# Designing an antibody Fv against NAD kinase

How can an antibody grip an exposed strand that offers both backbone hydrogen bonds and greasy side chains, with acidic and basic residues nearby? This is the problem posed by a site on NAD kinase (nadK) from Syntrophomonas wolfei subsp. wolfei. All structures and binding effects here are computed, and none has been tested by experiment.

Target sequence: MKIILVNNRFKENTEKKAQEIAGQLSALNVEVIIDNGLDEPYAGTVDFIMVLGGDGTMLRAARRYGQRAIPVLGVNMGTVGFLSNIEINELAEYLPLILREEYSLEARMMLEVAVFQQQSLLTRVFCLNELLLRSNSPRMLSFALEISGQKLEPYRGDGLIVSTTTGSTAYSLSAGGPIADPQLDAFIVTPVASHIINKRPLVVSPEREISLHLLEEREAIIGIDGQIKMDFGAENRVLIKRAPHPLLMVNLKAKPFFTSIDRSLQRQ

Starting Fv: VH: QVQLQQWGAGLLKPSETLSLTCAVYGGSFSGYYWSWIRQPPGKGLEWIGEIYHSGSTNYNPSLKSRVTISVETSKNQFSLKLSSVTAADTAVYYCAREGFLEFSPYGMDVWGRGTLVTVSS VL: DIEMTQSPDSLAVSLGERATINCRSSQSVLYSSNNKNYLAWYQQNPGQPPKLLIYWASTRESGVPDRFSGSGSGTDFTLTISSLQAEDVAVYYCQQYYSTPRTFGQGTKVEIK

Predicted complex (target, then binder):
Amino acid sequence: MKIILVNNRFKENTEKKAQEIAGQLSALNVEVIIDNGLDEPYAGTVDFIMVLGGDGTMLRAARRYGQRAIPVLGVNMGTVGFLSNIEINELAEYLPLILREEYSLEARMMLEVAVFQQQSLLTRVFCLNELLLRSNSPRMLSFALEISGQKLEPYRGDGLIVSTTTGSTAYSLSAGGPIADPQLDAFIVTPVASHIINKRPLVVSPEREISLHLLEEREAIIGIDGQIKMDFGAENRVLIKRAPHPLLMVNLKAKPFFTSIDRSLQRQ
Amino acid sequence: QVQLQQWGAGLLKPSETLSLTCAVYGGSFSGYYWSWIRQPPGKGLEWIGEIYHSGSTNYNPSLKSRVTISVETSKNQFSLKLSSVTAADTAVYYCAREGFLEFSPYGMDVWGRGTLVTVSS
Amino acid sequence: DIEMTQSPDSLAVSLGERATINCRSSQSVLYSSNNKNYLAWYQQNPGQPPKLLIYWASTRESGVPDRFSGSGSGTDFTLTISSLQAEDVAVYYCQQYYSTPRTFGQGTKVEIK
Repeated sequence: MKIILVNNRFKENTEKKAQEIAGQLSALNVEVIIDNGLDEPYAGTVDFIMVLGGDGTMLRAARRYGQRAIPVLGVNMGTVGFLSNIEINELAEYLPLILREEYSLEARMMLEVAVFQQQSLLTRVFCLNELLLRSNSPRMLSFALEISGQKLEPYRGDGLIVSTTTGSTAYSLSAGGPIADPQLDAFIVTPVASHIINKRPLVVSPEREISLHLLEEREAIIGIDGQIKMDFGAENRVLIKRAPHPLLMVNLKAKPFFTSIDRSLQRQ
Repeated sequence: QVQLQQWGAGLLKPSETLSLTCAVYGGSFSGYYWSWIRQPPGKGLEWIGEIYHSGSTNYNPSLKSRVTISVETSKNQFSLKLSSVTAADTAVYYCAREGFLEFSPYGMDVWGRGTLVTVSS
Repeated sequence: DIEMTQSPDSLAVSLGERATINCRSSQSVLYSSNNKNYLAWYQQNPGQPPKLLIYWASTRESGVPDRFSGSGSGTDFTLTISSLQAEDVAVYYCQQYYSTPRTFGQGTKVEIK
């Protein structure tokens, strides 16, 4: 059995704990690959991914490995967010179940984000929470939104968020979008400080294609999961679709989403 | 190993339609752009166009009015049609895959062996 | 269209000596957000399809000998063959894939002196 162990190298307690867990797994004849975020993603075949840390570490793991259809377990090492399943002190209890593959999987929709120079693909990335288009200057953006070829009236404001249902409790919420059940597949399209009065958040079928481009020369940024930034100009276009594969989240311990909403959001 | 095999008629008269097919073996068809490139005898390379597995196309503007690239995803094939050919269209025609790594394209990493198409005068 | 200009059109190099080919694009092919140059080099032997040598300006394709290296950024690029071998006699092309249409340099023929 081969496992990727994902941590954040810049958090000393997670690095030490990752080495301890790797040693324990190696003693059980489990091959362990450590991904601390500094090297390229491991390219070989693996059976399981264990994420040590909070939601931010999970977001990076999802972007790196989410399209491989590999089970991903979130292990909390601090304040519980939305994406961890068990606590670090419970890992020894659940480890036998992990090794026997005795767990359920919850699918979480991801976005496929493709950025173009005119019509030429520059990059294609995946994200779990959201894409943010925003101004990189004091000036407002003027931009076009198309949904499956249907051109909406132009947007004018600070930007736009295209979120998954998992991302509905992240930046989209702060910008006025709804909380969505993460078991639903949908896009949530939330304007950021819109100058146009009638621009409301939209909930859109996951089968749609969403396209964005600027209508004027402006300095803009595409943000991915709040962790990756890409320059975005008048010659660029971004296309957003449901990713081919969802993130497969391991469920060992029941975590009721609705009864925990208020507590989890207060910790943001 | 990904391999491309291409076929089609090699001798045409002026005004006919060039038609070539490329089949993909030993790898995924999905997730890649597939290109046609031509090379007149003794001359350089000219990109004709590309198609994504979903059917989305980009064409060289110099040829756009005469070119159609299409996919048959169930067969892992894509094809080129070039209408109203002239002697200037005499060339070796290649199919190729645009490679993709680290979330970015990286050039054409797999090529077919080429098909010489001659347009008689 | 981004025009790609190679120099020289041909060059003759003694076995074991260095060969240098230059390529200039009319516009930058660097995507600053990922710091990658969307520039490739191909080798074409007579009667054969082109073969990818270098991508992202400086990364060698798998199976390409260490004597091939690429350098440059933005608009100016160089392919270097550090010690020419007999099998390196070919035509070499640079190609940009930053925008459409994809465009190739006119080619550089490398011969043994």

HC and LC mark the binder's heavy and light chains, each numbered sequentially rather than by an antibody scheme. At the start, loops from both chains gather around target Gln117 to Val125, while CDR-L1 also reaches target Met230 and Asp231. Each design is compared with the parent sequence, meaning the best so far, and substitutions carry forward only where stated.

1. What do HC Gly31Thr in CDR-H1 and HC Phe103Trp in CDR-H3 do together? Result: The design ranks far worse. HC Trp103 keeps the backbone hydrogen bonds to target Thr123 and Arg124, but its larger ring lies against target Phe126 instead of Arg124 and Val125. HC Thr31, like the glycine, only grazes target Arg124. These contacts do not explain so large a drop.

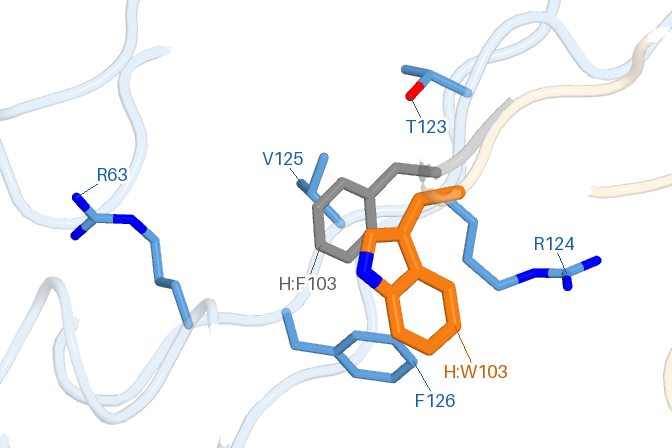
HC Phe103Trp is shown with the old side chain gray, the new one orange, and target Arg63 and Thr123 to Phe126 blue. The close-ups each come from a single predicted structure, whose polar contacts are dashed; only those that persist from model to model count as bonds in the text.

2. What if HC Phe103Trp comes with LC Ser32Arg in CDR-L1 and LC Ser99Thr in CDR-L3? Result: Predicted binding is about the same. The tryptophan again settles against target Phe126. LC Arg32 gives up serine's hydrogen bond to target Asp231, and LC Thr99 stays peripheral. Hydrogen bonds from LC Tyr97 and Tyr98 to target Ser120 and Gln117 also go. Since tryptophan is tolerated here, HC Thr31 becomes the likelier cause of the drop in design 1.

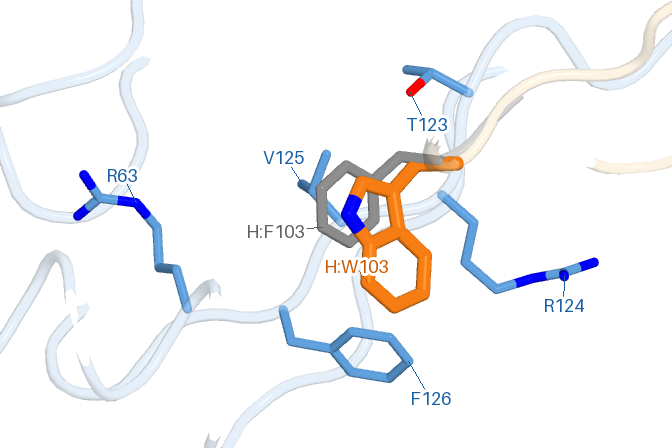
HC Phe103Trp appears beside target Arg63, Thr123, Arg124, Val125 and Phe126.

3. How does HC Phe103Trp fare with the neighboring substitution HC Glu102Thr? Result: This is a poorer predicted binder. Threonine removes a negative charge close to target Glu40 but makes little contact in return. HC Trp103 keeps its backbone bonds and rests on target Val125 and Ile228. Relieving charge repulsion is apparently not enough in this combination.

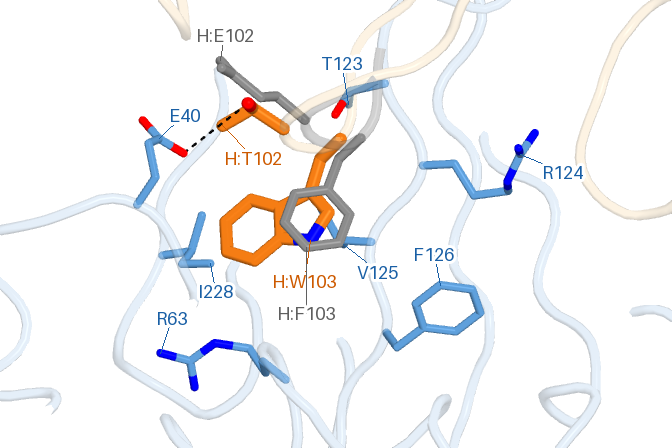
HC Glu102Thr and Phe103Trp are drawn with target residues including Glu40, Val125 and Ile228.

4. What follows from HC Glu102His, HC Phe103Trp and, in CDR-L1, LC Asn34Phe? Result: The design is expected to be a stronger binder and becomes the parent sequence. HC His102 replaces the repulsion with a hydrogen bond and close contact to target Glu40. LC Phe34 covers target Thr123 and Met230, whereas asparagine merely brushed Leu122. HC Trp103 has the same contacts as in design 3, so the gain probably comes from the histidine, the phenylalanine or both.

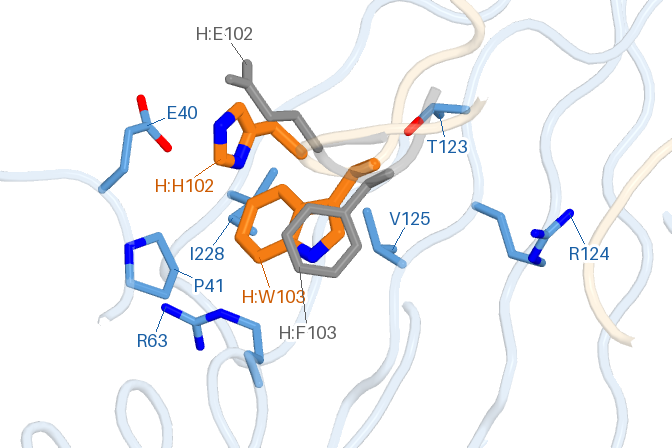
HC Glu102His and Phe103Trp are drawn with target residues including Glu40, Val125 and Ile228.

5. What happens when HC Gly31Tyr accompanies the reversions HC His102Glu and LC Phe34Asn? Result: A much weaker binder is expected. Like charges meet again at target Glu40, and the aromatic cover on target Thr123 and Met230 disappears. HC Tyr31 also lacks the backbone hydrogen bond that glycine makes to target Arg124 in the parent sequence. Any of these losses could contribute.

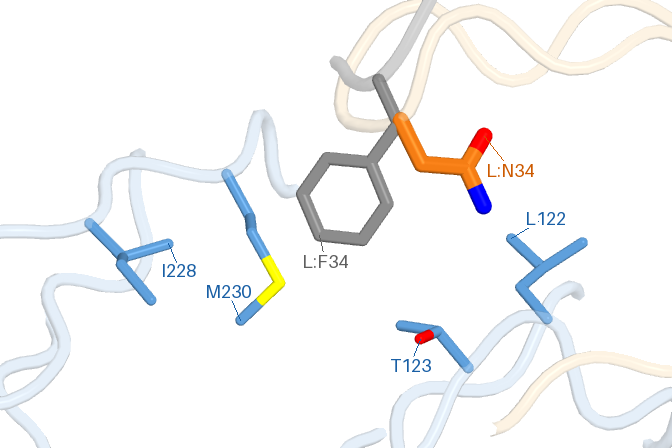
LC Phe34Asn is shown with target Leu122, Thr123, Ile228 and Met230.

6. How do HC His102Glu and LC Phe34Asn fare with HC Ser56Ile in CDR-H2? Result: The design probably ranks worse. Neither HC Ile56 nor HC Glu102 holds a lasting contact, and LC Asn34 only skims the target. HC Ser104 gains a hydrogen bond to the backbone of target Leu122, but HC Gly31 loses its bond to target Arg124, and HC Tyr33 and Tyr52 lose packing. The isoleucine seems to offer no compensation.

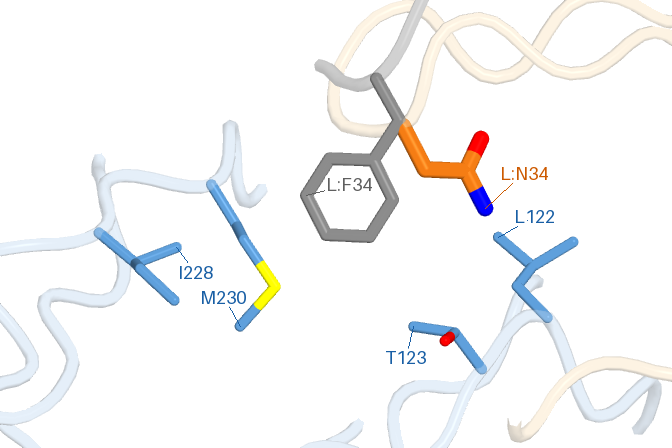
Target Leu122, Thr123, Ile228 and Met230 are drawn around LC Phe34Asn.

7. What is the effect of HC Asn58Gln in CDR-H2, HC Trp103Val and LC Tyr38Leu in CDR-L1? Result: This is a far poorer predicted binder. The model cannot place it reliably, so its contacts are unknown. In the parent sequence, HC Asn58 and LC Tyr38 hydrogen-bond to the target backbone at Gln119 and Leu122, and HC Trp103 lies on target Val125 and Ile228. Leucine lacks tyrosine's hydroxyl and valine lacks tryptophan's reach, but no single substitution can be blamed.

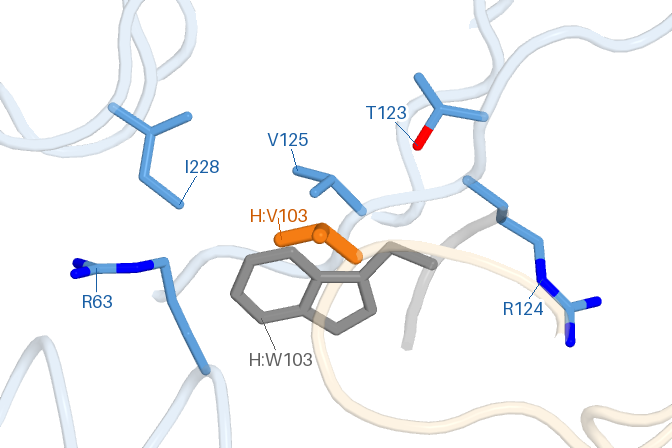
HC Trp103Val is shown with target Arg63, Thr123, Arg124, Val125 and Ile228.

8. What if HC Gly31Glu joins HC His102Glu and LC Phe34Asn? Result: The ranking is essentially unchanged. HC Glu31 only grazes target Arg124, and the histidine and phenylalanine contacts are lost. HC Trp103 shifts from target Val125 and Ile228 to Arg124 and Phe126, while HC Ser104 bonds to the backbone of target Leu122. Loose attraction between the new HC Glu31 and target Arg124 might offset the losses, although no salt bridge appears.

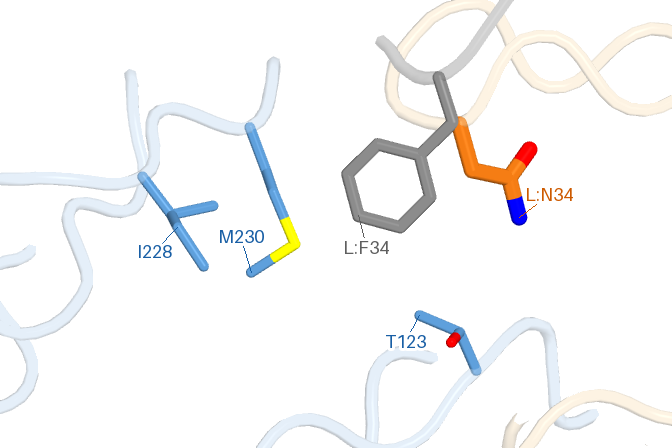
LC Phe34Asn appears with target Thr123, Ile228 and Met230.

9. What if HC His102Glu and LC Phe34Asn come instead with HC Pro105Leu in CDR-H3? Result: This design ranks about level with the parent sequence. HC Leu105, like the proline, hardly meets the target, but the pose shifts. HC Glu102 now forms salt bridges with target Arg63 and Arg64 while still near Glu40, and HC Trp103 loses its backbone pairing with target Arg124. Removing proline may free the loop to trade one set of contacts for another.

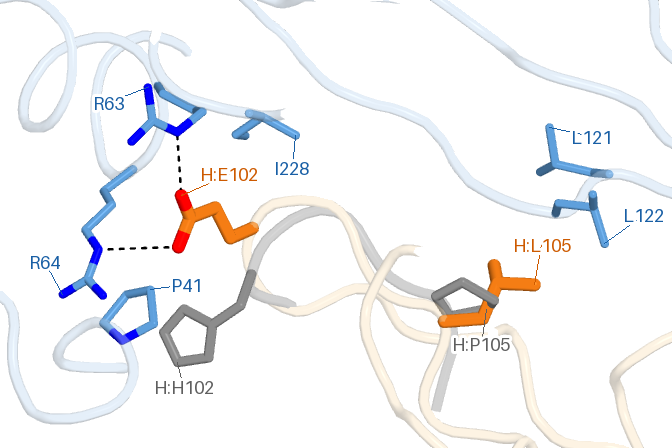
HC His102Glu and Pro105Leu are shown, with the old binder laid onto the new pose, near target Arg63, Arg64, Leu121 and Leu122.

10. What do HC Ser54Glu and Ser56Asp in CDR-H2 do alongside LC Ser99Thr? Result: The design ranks slightly better, and all three substitutions carry forward. HC Glu54 forms a salt bridge with target Lys241, where serine had no stable partner. HC Asp56 stays unengaged and LC Thr99 marginal. The bridge is the likeliest benefit, perhaps tempered by nearby target Glu209 and the loss of the HC Gly31 bond to target Arg124.

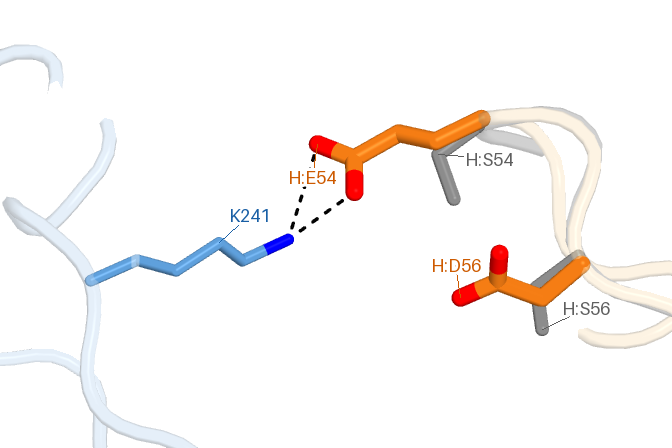
HC Ser54Glu and Ser56Asp are drawn with target Lys241.

11. How does HC Tyr52Trp in CDR-H2 fare with the reversion HC Asp56Ser? Result: Expected binding hardly changes. HC Trp52 still leans on target Arg124 but loses tyrosine's hydrogen bond, while HC Gly31 regains its own bond to that arginine, a possibly even exchange. HC position 56 has no lasting contact with either side chain.

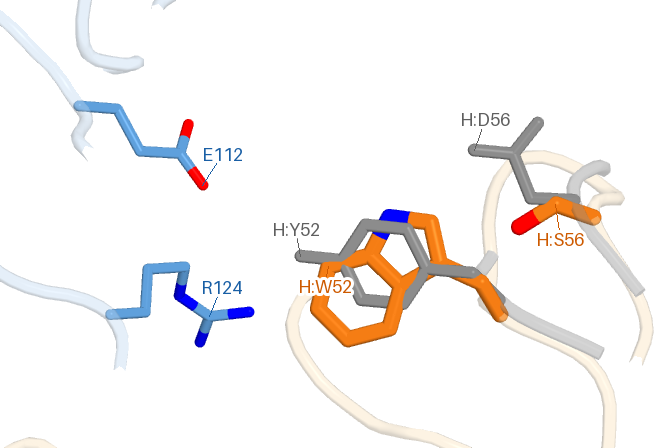
HC Tyr52Trp and Asp56Ser appear with target Glu112 and Arg124.

12. What comes of HC Leu101Lys in CDR-H3, LC Phe34Tyr and LC Thr100Val in CDR-L3? Result: A slightly better predicted binder emerges and becomes the parent sequence. LC Tyr34 keeps a ring against target Thr123 and Met230, gives up contact with Ile228, and adds a hydrogen bond to Thr123. LC Val100 sits against target Ser120 as threonine did, and HC position 101 remains unengaged. Tyrosine's fit to a partly polar patch may explain the gain, though it is not tested alone.

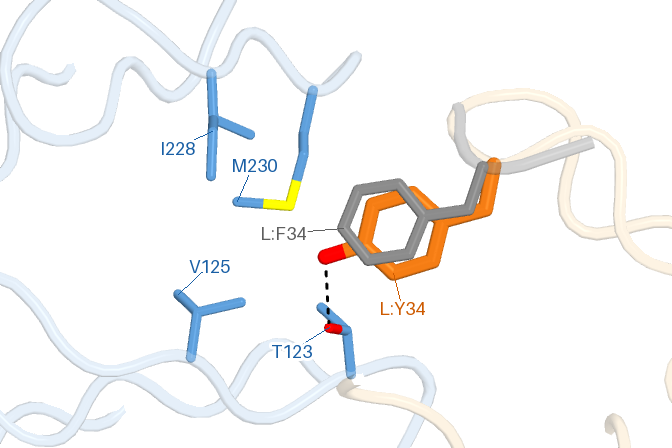
LC Phe34Tyr is shown with target Thr123, Val125, Ile228 and Met230.

13. What do HC Ser104Thr in CDR-H3, LC Ser32Arg and LC Val100Leu change? Result: The design ranks about the same. LC Arg32 turns a faint contact with target Asp231 into a salt bridge, and LC Leu100 extends to target Gln119. HC Thr104, like serine, just brushes target Leu122. Meanwhile HC Asn58 loses its bond to the backbone of target Gln119, which may cancel the gains.

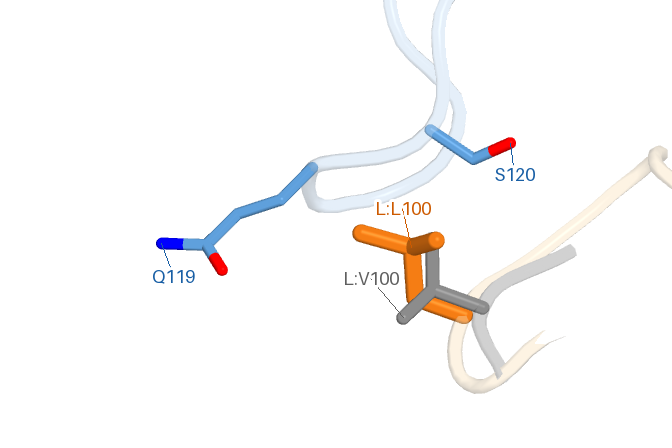
LC Val100Leu is drawn beside target Gln119 and Ser120.

14. What happens with HC His102Gln and HC Ser104Thr? Result: Neither a stronger nor a weaker binder is expected. HC His102 touches target Glu40 without a hydrogen bond in this parent sequence, and glutamine keeps the contact and adds the bond. HC Thr104 remains marginal, and LC Ser33 loses its packing against target Met230. Glutamine therefore looks like a comparable polar partner for the acid.

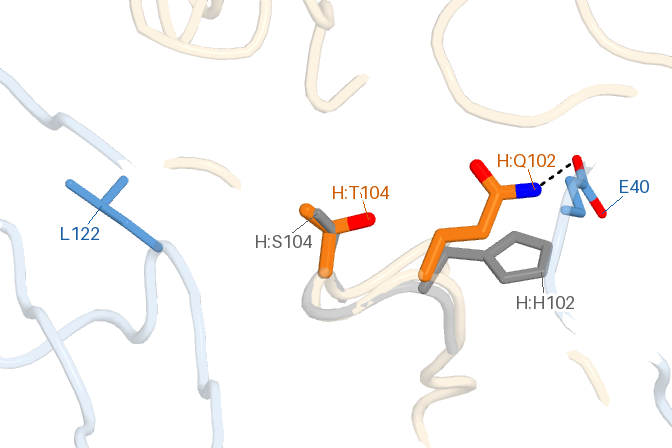
HC His102Gln and Ser104Thr appear with target Glu40 and Leu122.

15. How does HC His102Gln combine with LC Val100Leu? Result: The ranking again holds steady. Glutamine hydrogen-bonds to target Glu40, and leucine spans target Gln119 and Ser120. As in design 13, HC Asn58 loses its bond to target Gln119, suggesting that the longer leucine gains its contact at the asparagine's expense.

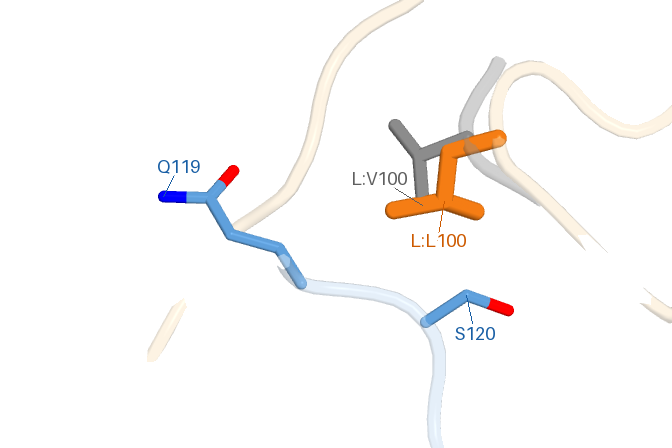
Target Gln119 and Ser120 are shown next to LC Val100Leu.

Design 12 is the best overall, ranking far better than the start, with a confidently modeled interface. It carries HC Ser54Glu, Ser56Asp, Leu101Lys, Glu102His and Phe103Trp, with LC Asn34Tyr, Ser99Thr and Thr100Val.

Final Fv: VH: QVQLQQWGAGLLKPSETLSLTCAVYGGSFSGYYWSWIRQPPGKGLEWIGEIYHEGDTNYNPSLKSRVTISVETSKNQFSLKLSSVTAADTAVYYCAREGFKHWSPYGMDVWGRGTLVTVSS VL: DIEMTQSPDSLAVSLGERATINCRSSQSVLYSSYNKNYLAWYQQNPGQPPKLLIYWASTRESGVPDRFSGSGSGTDFTLTISSLQAEDVAVYYCQQYYTVPRTFGQGTKVEIK

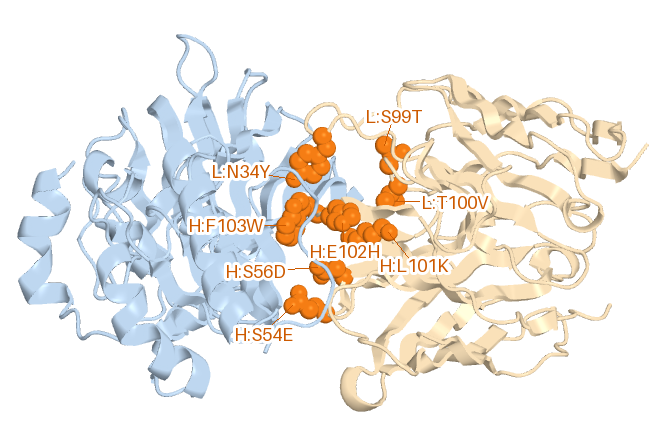
The final complex shows the target in pale blue, the binder in pale orange, and side chains that differ from the start as orange spheres.

What does this target want from a binder? The predictions favor aromatic side chains and hydrogen bonds along its exposed strand. HC Tyr33, Tyr52 and Phe100 cover target Leu121 and Arg124, while LC Tyr31, Tyr38 and Tyr98 surround target Leu122. HC Asn58 and LC Arg102 bond to target Gln119 and Ser120. HC position 103 pairs with the strand's backbone and suits a large ring, with the final tryptophan also reaching target Arg63 and Arg64.

Around this core, the predictions favor histidine or glutamine at HC 102 facing target Glu40, an aromatic residue at LC 34 over target Thr123 and Met230, and, more modestly, glutamate at HC 54 near target Lys241. These preferences are inferred from combined substitutions, and designs 8 and 9 show that losing the first two can be offset. The predictions argue against threonine or tyrosine at HC 31, and against replacing the rings at HC 103 and LC 38 with smaller aliphatic groups while lengthening HC Asn58.